# Redesigning a minibinder against a Flavobacterium PLAT domain protein

We start with a 77-residue minibinder that lays three strands across the strands of its target, a PLAT domain-containing protein from Flavobacterium.

The target: MENEIYLIGKDGKVITLTVTVTTPGIATTEVKLFLSDGTIINKGNSTNGAGLISDRPMDVDTKLDNSTIKIETIILLSKVPESAWENCFDNLEINYYLDGGAENQNIPFKLHNNEKRKSSNGELIRAIKRIDLNRM

The starting binder: MKGYTFLRHEIIYRGNYFYVVFIFEDEKTGKELYYVVVFKRSEDELNDDNGDYRTFKLPNPSTLEEVVKKTIEKVEQ

Predicted starting complex, target first:
Amino acid sequence: MENEIYLIGKDGKVITLTVTVTTPGIATTEVKLFLSDGTIINKGNSTNGAGLISDRPMDVDTKLDNSTIKIETIILLSKVPESAWENCFDNLEINYYLDGGAENQNIPFKLHNNEKRKSSNGELIRAIKRIDLNRM
Amino acid sequence: MKGYTFLRHEIIYRGNYFYVVFIFEDEKTGKELYYVVVFKRSEDELNDDNGDYRTFKLPNPSTLEEVVKKTIEKVEQ
């Protein structure tokens, strides 16, 4: 799967990420920032079982050219009736909002079908989104 | 998972693995149940996206360290 591209300026604005997960399952989202020099910064994870990341600052735009945000969401369906697990996978919705970059971009990015996988019994879903931050 | 309430999760990086641990409480006894997802870490962490993972349910552990220890024993079996 090819990465999404989010265009940024050089105005000293902070780039922020919001991730929303629509699922009846229990979700955890982890965010990592991969800088152009190879540095990996853990930007933290959701805490409440909904997979929510709210207005999480990545860094100021002047530091982010050619960096990548990796967002990994793990969803556990153990509390969902097993008969619904396939529908939970098929209907999983994750939205990725960015702010602080160039105007008029197609936000939010959405989870695509080739970006999610399920365990053999369908109880666990793994979804991964990669967003490249590039200067206009 | 009738009779259990979700409490929290933890993410643990240890050695060549990372663990996503979902922690539940038995509604009758208050004892914890750990649902552990184990991923093998990749040297290319950015591009690691479809690697194998394993899952375990570990009743009655007393600490996250015991959860990790027991999980390593099962993975290495």

The binder's Phe6, Phe22, Phe24, Tyr35, Val37 and Phe39 cover a hydrophobic patch formed by target Ile26, Ile74, Leu76 and Leu124. Its first strand runs past target Thr28, Glu30 and Lys32, while an acidic loop, Glu45 to Asp49, meets target Lys32, Lys70 and Arg130. All the structures and binding changes here are computed; none is measured in the lab.

1. With tyrosine 13 to glutamate, the binder's predicted association with the target seems to hold. On the first strand, the tyrosine hydrogen-bonds to target Glu30 and Lys32. Glutamate forms a salt bridge with Lys32 but sits near the negative Glu30, so attraction and repulsion may cancel. The starting sequence remains our working design, the one we build on.

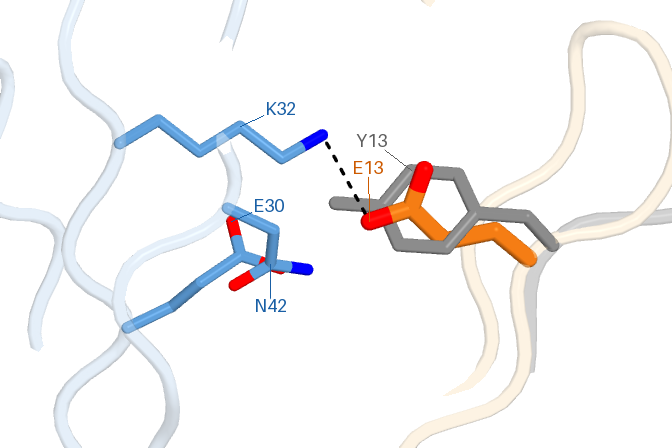
Tyrosine 13 to glutamate, with the old side chain gray, the new one orange, and target Glu30, Lys32 and Asn42 blue. The close-ups each come from a single predicted structure, whose polar contacts are dashed; the text goes by what most predictions agree on, which may be fewer bonds.

2. This mutant combines isoleucine 11 to asparagine with leucine 46 to tryptophan, and its predicted affinity is maintained. Asn11 trades packing against target Glu30 for hydrogen bonds to target Thr28 and Asn45. In the loop, tryptophan rests on target Phe34 and Thr68 just as leucine does, so the larger ring finds no new partner. We keep neither.

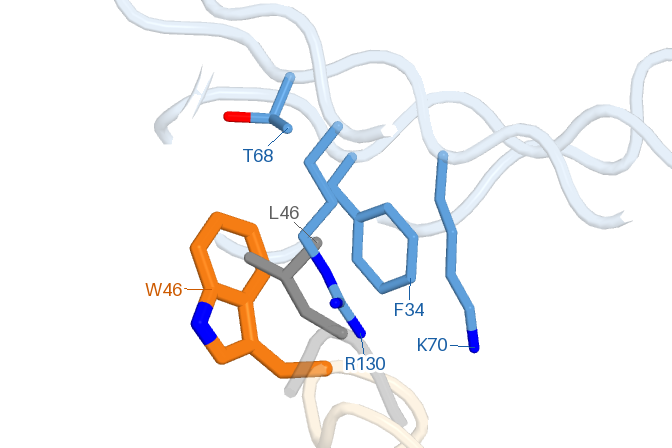
Leucine 46 to tryptophan, beside target Phe34, Thr68, Lys70 and Arg130.

3. Changing asparagine 50 to lysine has no effect on predicted binding. Either loop residue only grazes target Arg117 and Arg126, probably too lightly for the added positive charge to matter. Asn50 stays.

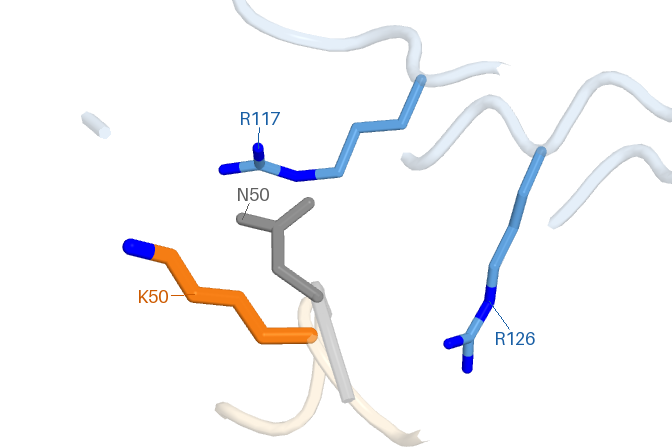
Asparagine 50 to lysine, near target Arg117 and Arg126.

4. Next is serine 42 to valine. Judged against the working design, this mutant's modelled hold is neither firmer nor looser. Neither side chain makes lasting contact with the target from this loop position, and we keep the serine.

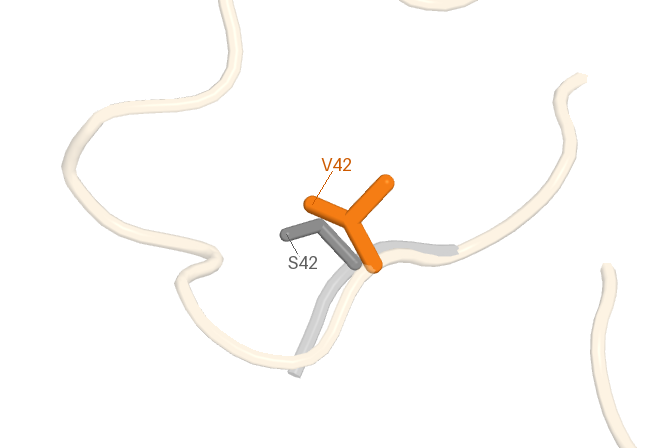
Serine 42 to valine, with no target residue close enough to draw.

5. Change phenylalanine 18 to arginine, and we end up with a stronger predicted binder. On the second strand, the phenylalanine hardly reaches target Glu72 and Arg126. Arginine forms salt bridges with both Glu30 and Glu72 on the target, which plausibly outweighs its closeness to the positive Arg126. Binder Val20 also settles against target Ile74, and binder Asp48 gains a backbone hydrogen bond to target Arg126. Arg18 enters the working design.

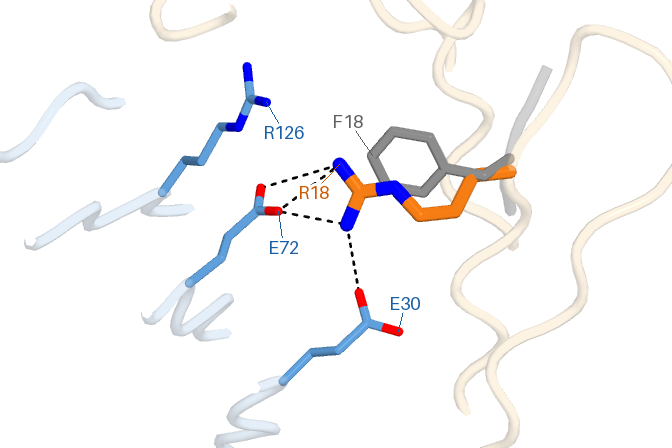
Phenylalanine 18 to arginine, among target Glu30, Glu72 and Arg126.

6. With leucine 46 to tryptophan and asparagine 47 to aspartate, the computed association seems to deteriorate. Trp46 retains leucine's contacts and adds packing against target Arg130, while position 47 loses its faint touch on that arginine. The tryptophan is tolerated in mutant 2, so suspicion falls on Asp47, though the pair cannot settle it. Both are dropped.

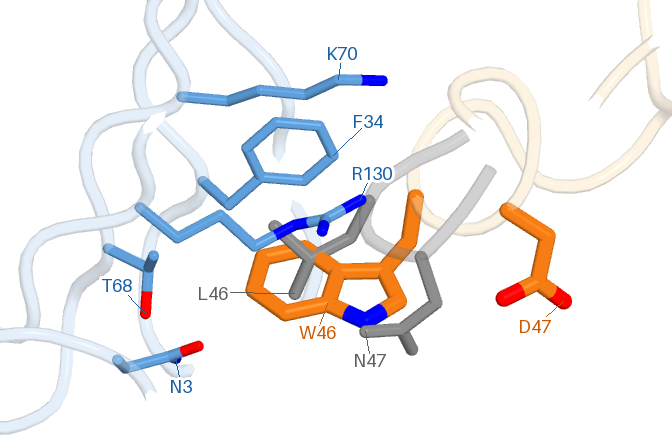
Leucine 46 to tryptophan and asparagine 47 to aspartate, with target Phe34, Thr68, Lys70 and Arg130.

7. For methionine 1 to isoleucine with aspartate 48 to asparagine, predicted affinity decreases. Ile1 preserves the backbone hydrogen bond with target Ser78 but no longer leans on target Lys79. Asn48 loses the backbone hydrogen bond to target Arg126 and removes a negative charge beside a basic surface. Either replacement could be responsible, and neither goes forward.

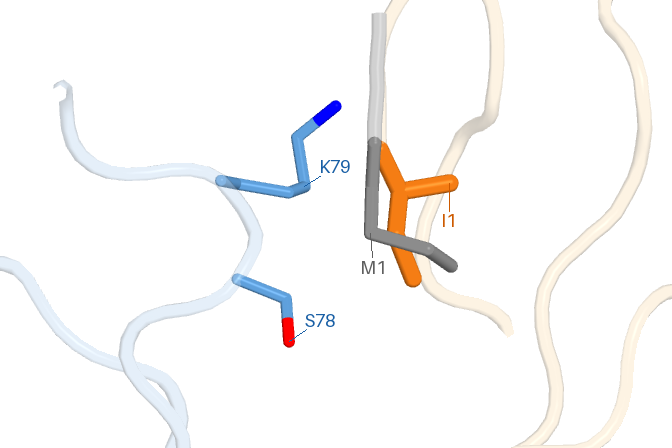
Methionine 1 to isoleucine, beside target Ser78 and Lys79.

8. Changing tyrosine 13 to aspartate and tyrosine 35 to isoleucine has no apparent effect on modelled binding. The short Asp13 lets go of target Glu30 and Lys32. On the third strand, Ile35 still touches target Leu76 but loses target Glu123. Binder Arg18 also exchanges its bridge to target Glu72 for a hydrogen bond to target Asn45. The contacts don't explain why these losses cost so little. Both tyrosines stay.

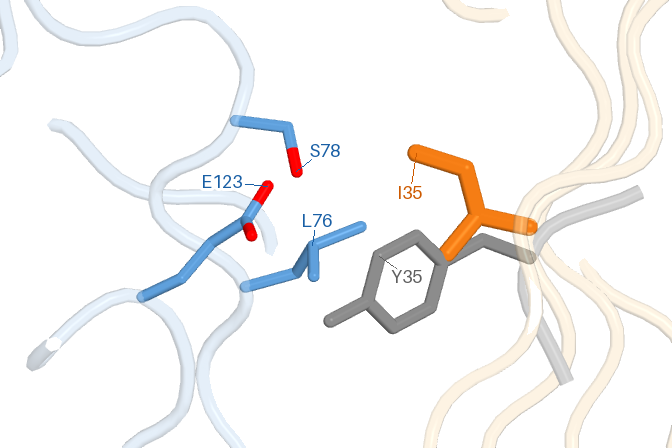
Tyrosine 35 to isoleucine, near target Leu76, Ser78 and Glu123.

9. Now take glutamate 45 to aspartate. Against the working design, the predicted grip is neither tighter nor looser. The shorter acid still reaches target Lys32 and Phe34 and adds a salt bridge to target Lys70. Binder Asp48 meanwhile loses its backbone hydrogen bond to target Arg126, perhaps offsetting that gain. We retain Glu45.

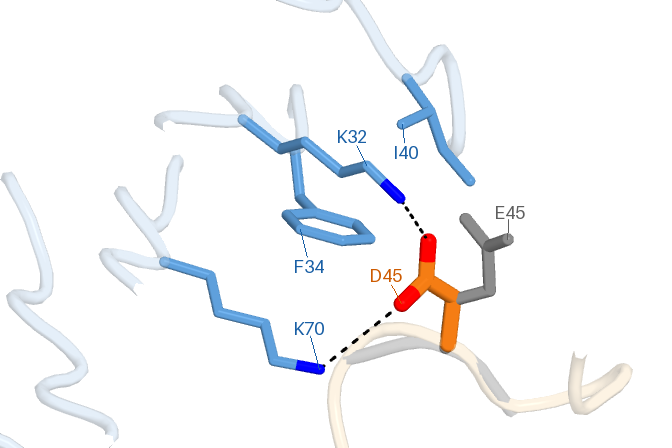
Glutamate 45 to aspartate, among target Lys32, Phe34, Ile40 and Lys70.

10. Switch glycine 51 to alanine, and the design is expected to bind more strongly. Both residues merely brush target Arg126, but nearby, binder Leu46 gains packing against target Lys70 and Arg130, and binder Asp48 gains a salt bridge to that lysine. Alanine restricts the backbone more than glycine, so it may steady the loop in a useful shape. Ala51 joins the working design.

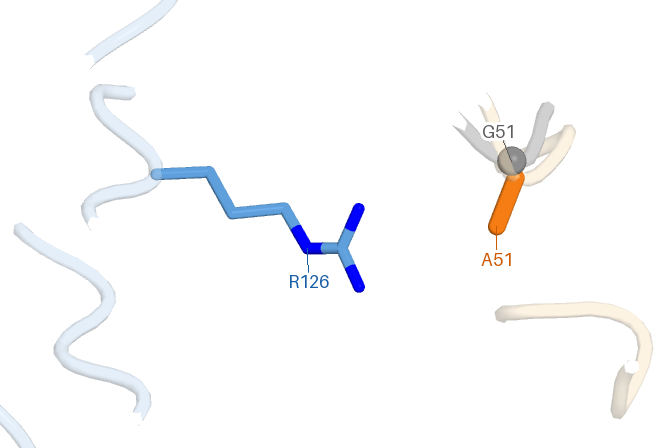
Glycine 51 to alanine, near target Arg126.

11. With aspartate 48 to lysine, the modelled association seems to hold. The charge reversal removes salt bridges to target Lys70 and Arg126, although the backbone hydrogen bond to Arg126 survives. Binder Glu43 also takes over from Glu45 in pairing with target Lys32, so the loop may be adjusting to compensate. Asp48 stays.

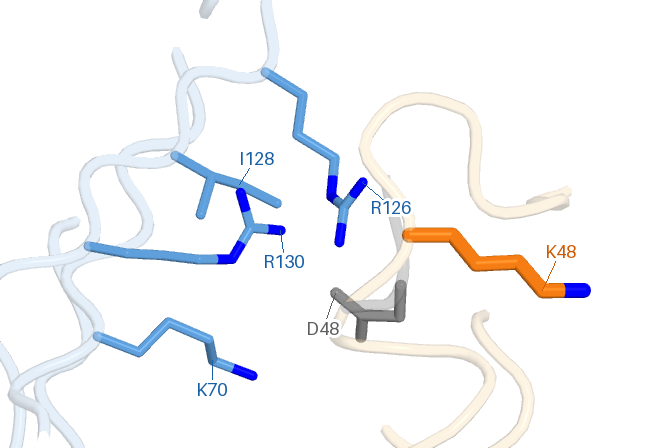
Aspartate 48 to lysine, among target Lys70, Arg126, Ile128 and Arg130.

12. This mutant carries tyrosine 19 to leucine and aspartate 49 to glutamate, and its predicted affinity increases. Position 19, on the second strand, has no persistent target contact either way. Glu49 keeps aspartate's salt bridge to target Arg130 and backbone hydrogen bond to target Arg126, while losing touch with the target's Met1. Binder Tyr35 loses its hydrogen bond to target Glu123. These contacts don't account for the gain, but both replacements go forward.

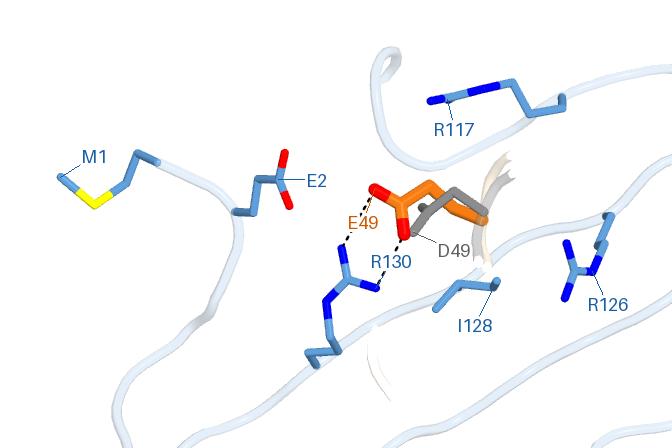
Aspartate 49 to glutamate, with target Met1, Arg117, Arg126, Ile128 and Arg130.

13. Changing alanine 51 to aspartate leaves computed binding about the same. Like alanine, the acid only skims target Arg126, forming no salt bridge. That fits the idea that this position benefits from being less flexible than glycine. We keep alanine.

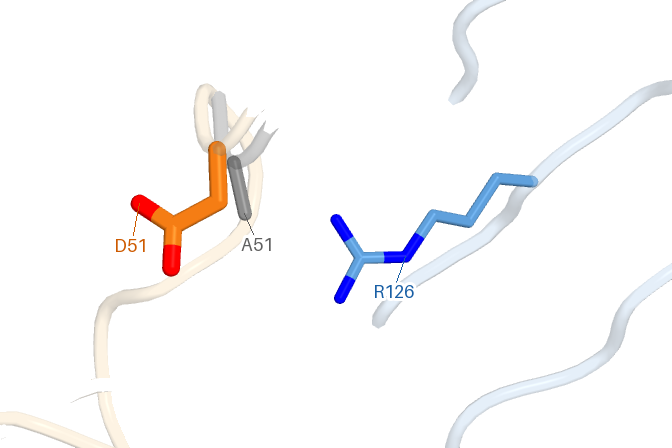
Alanine 51 to aspartate, near target Arg126.

14. Compared with the working design, the tyrosine 35 to phenylalanine mutant has a predicted hold that is neither firmer nor looser. Both rings lie against target Leu76 and Glu123. The hydroxyl has already lost its hydrogen bond to the target, which probably makes it dispensable. Tyr35 remains.

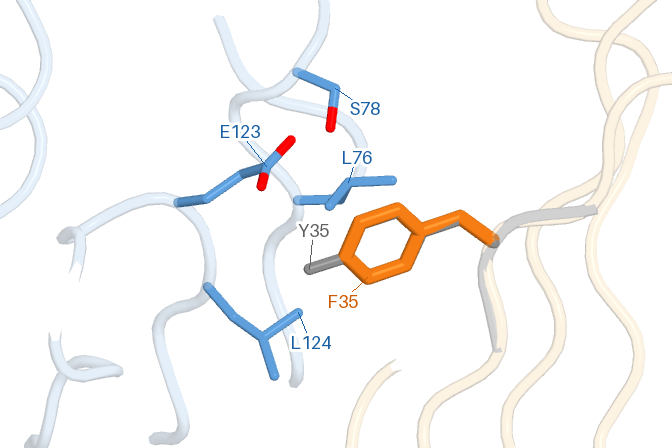
Tyrosine 35 to phenylalanine, beside target Leu76, Ser78, Glu123 and Leu124.

15. Return glutamate 49 to aspartate, and the mutant is predicted to bind much like the working design. Either acid bridges to target Arg130 and keeps the backbone hydrogen bond to target Arg126. Length seems unimportant here, which points tentatively to Leu19 as the useful half of mutant 12, perhaps acting through the binder's own fold. Glu49 stays.

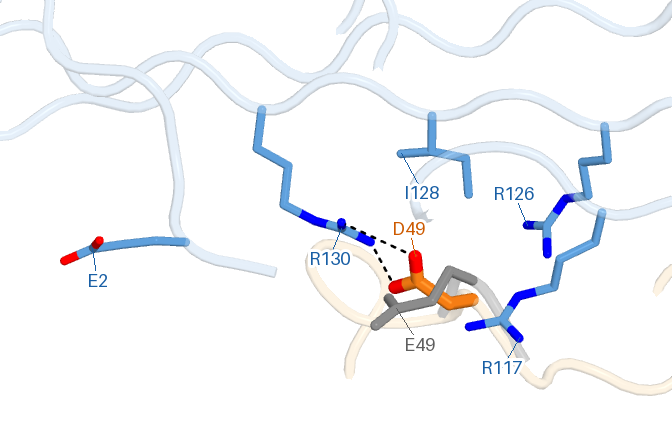
Glutamate 49 to aspartate, with target Glu2, Arg117, Arg126, Ile128 and Arg130.

16. With tyrosine 35 to phenylalanine and lysine 57 to tyrosine, the predicted association appears unchanged. Phe35 again preserves the ring's packing. On the fourth strand, Tyr57 replaces a salt bridge to target Glu123 with hydrogen bonds to target Ser78 and Glu123, apparently an even trade. Neither is adopted.

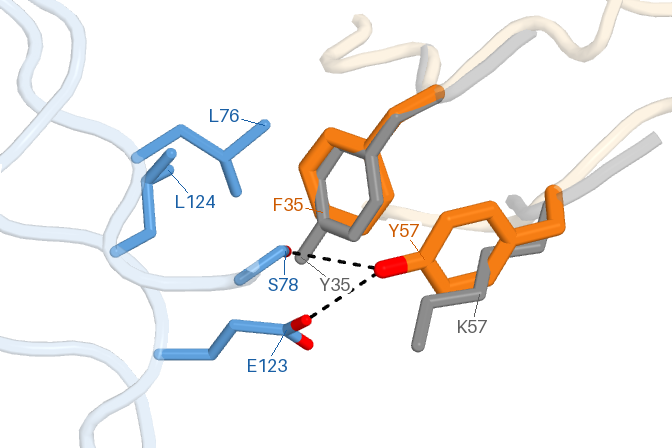
Tyrosine 35 to phenylalanine and lysine 57 to tyrosine, beside target Leu76, Ser78, Glu123 and Leu124.

17. Serine 42 to valine comes up again, now in the updated working design, and computed affinity is maintained. Neither residue engages the target steadily, even with the replacements made further along the loop. The serine remains.

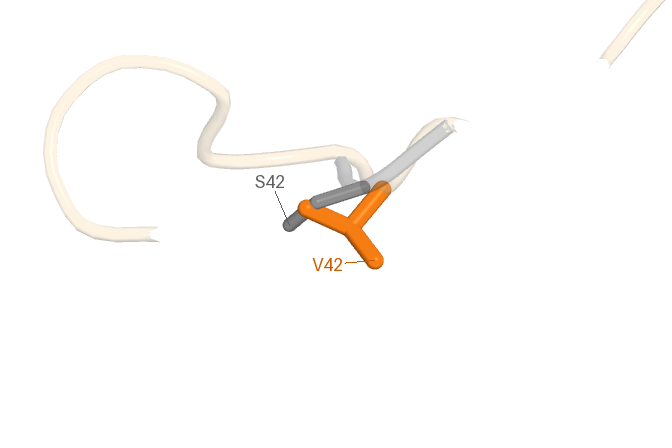
Serine 42 to valine, with no target residue within drawing distance.

18. Changing phenylalanine 22 to leucine and asparagine 47 to aspartate weakens predicted binding. From the second strand, Phe22 spans target Ile26, Thr28, Ile74 and Leu76; the smaller leucine no longer reaches Ile74. Asp47 gains a salt bridge to target Arg130. Thinner hydrophobic packing is a plausible cause, but Asp47 also appears in the weaker mutant 6, so we cannot assign the blame. Both are discarded.

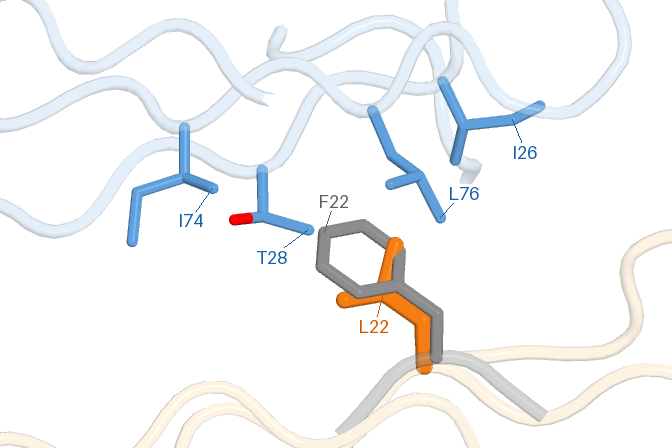
Phenylalanine 22 to leucine, over target Ile26, Thr28, Ile74 and Leu76.

19. Take histidine 9 to glutamate with leucine 46 to glutamate. Relative to the working design, the modelled hold is neither firmer nor looser. Glu9 still lies against target Thr28 and Thr47, but trades hydrogen bonds to target Thr28 and the Ser46 backbone for one to the target's Gly49 backbone. Glu46 keeps its packing against target Phe34 and Thr68 and its backbone hydrogen bond to target Arg130, which may be enough, although packing against target Lys70 and Arg130 goes. We keep neither.

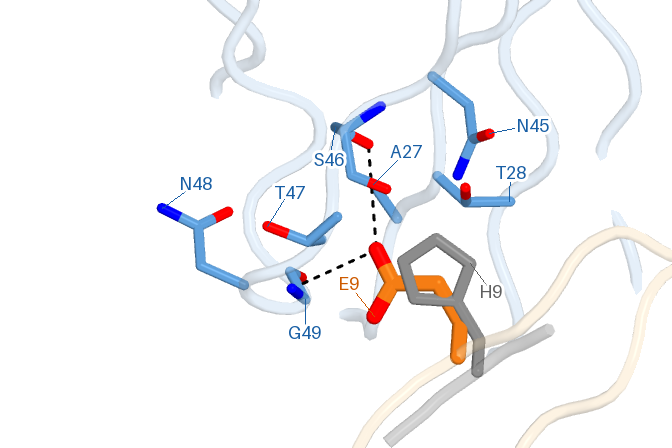
Histidine 9 to glutamate, near target Thr28, Asn45, Ser46, Thr47 and Gly49.

The best design overall is therefore mutant 12, carrying phenylalanine 18 to arginine, tyrosine 19 to leucine, aspartate 49 to glutamate and glycine 51 to alanine. It is predicted to bind far better than the start, and its interface is modelled with confidence.

Its sequence: MKGYTFLRHEIIYRGNYRLVVFIFEDEKTGKELYYVVVFKRSEDELNDENADYRTFKLPNPSTLEEVVKKTIEKVEQ

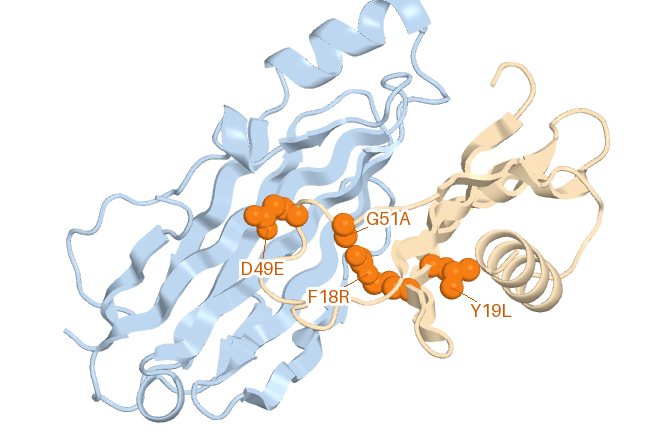
The final complex, with the target pale blue, the binder pale orange and the side chains that differ from the start as orange spheres.

So what does this target want? The predictions favor a binder that covers its hydrophobic patch with aromatic rings at 6, 22, 24 and 39, supported by valines at 20 and 37, although most of these go untested. Binder position 35 accepts several side chains that can lie against target Leu76. At 18, they favor arginine reaching target Glu30 and Glu72. First-strand positions 9, 11 and 13 tolerate the polar replacements tried.

Facing the target's lysines and arginines, the predictions favor a broadly acidic binder loop, with either acid at 45 and 49, a side chain at 46 that rests on target Phe34 and Thr68, and something less flexible than glycine at 51. The charge at 48 is negotiable. Leucine at 19 may help without touching the target.

What they advise against is aspartate at 47 together with either tryptophan at 46 or leucine at 22, and isoleucine at 1 together with asparagine at 48. Those warnings come as pairs, so the cost of each single replacement remains uncertain.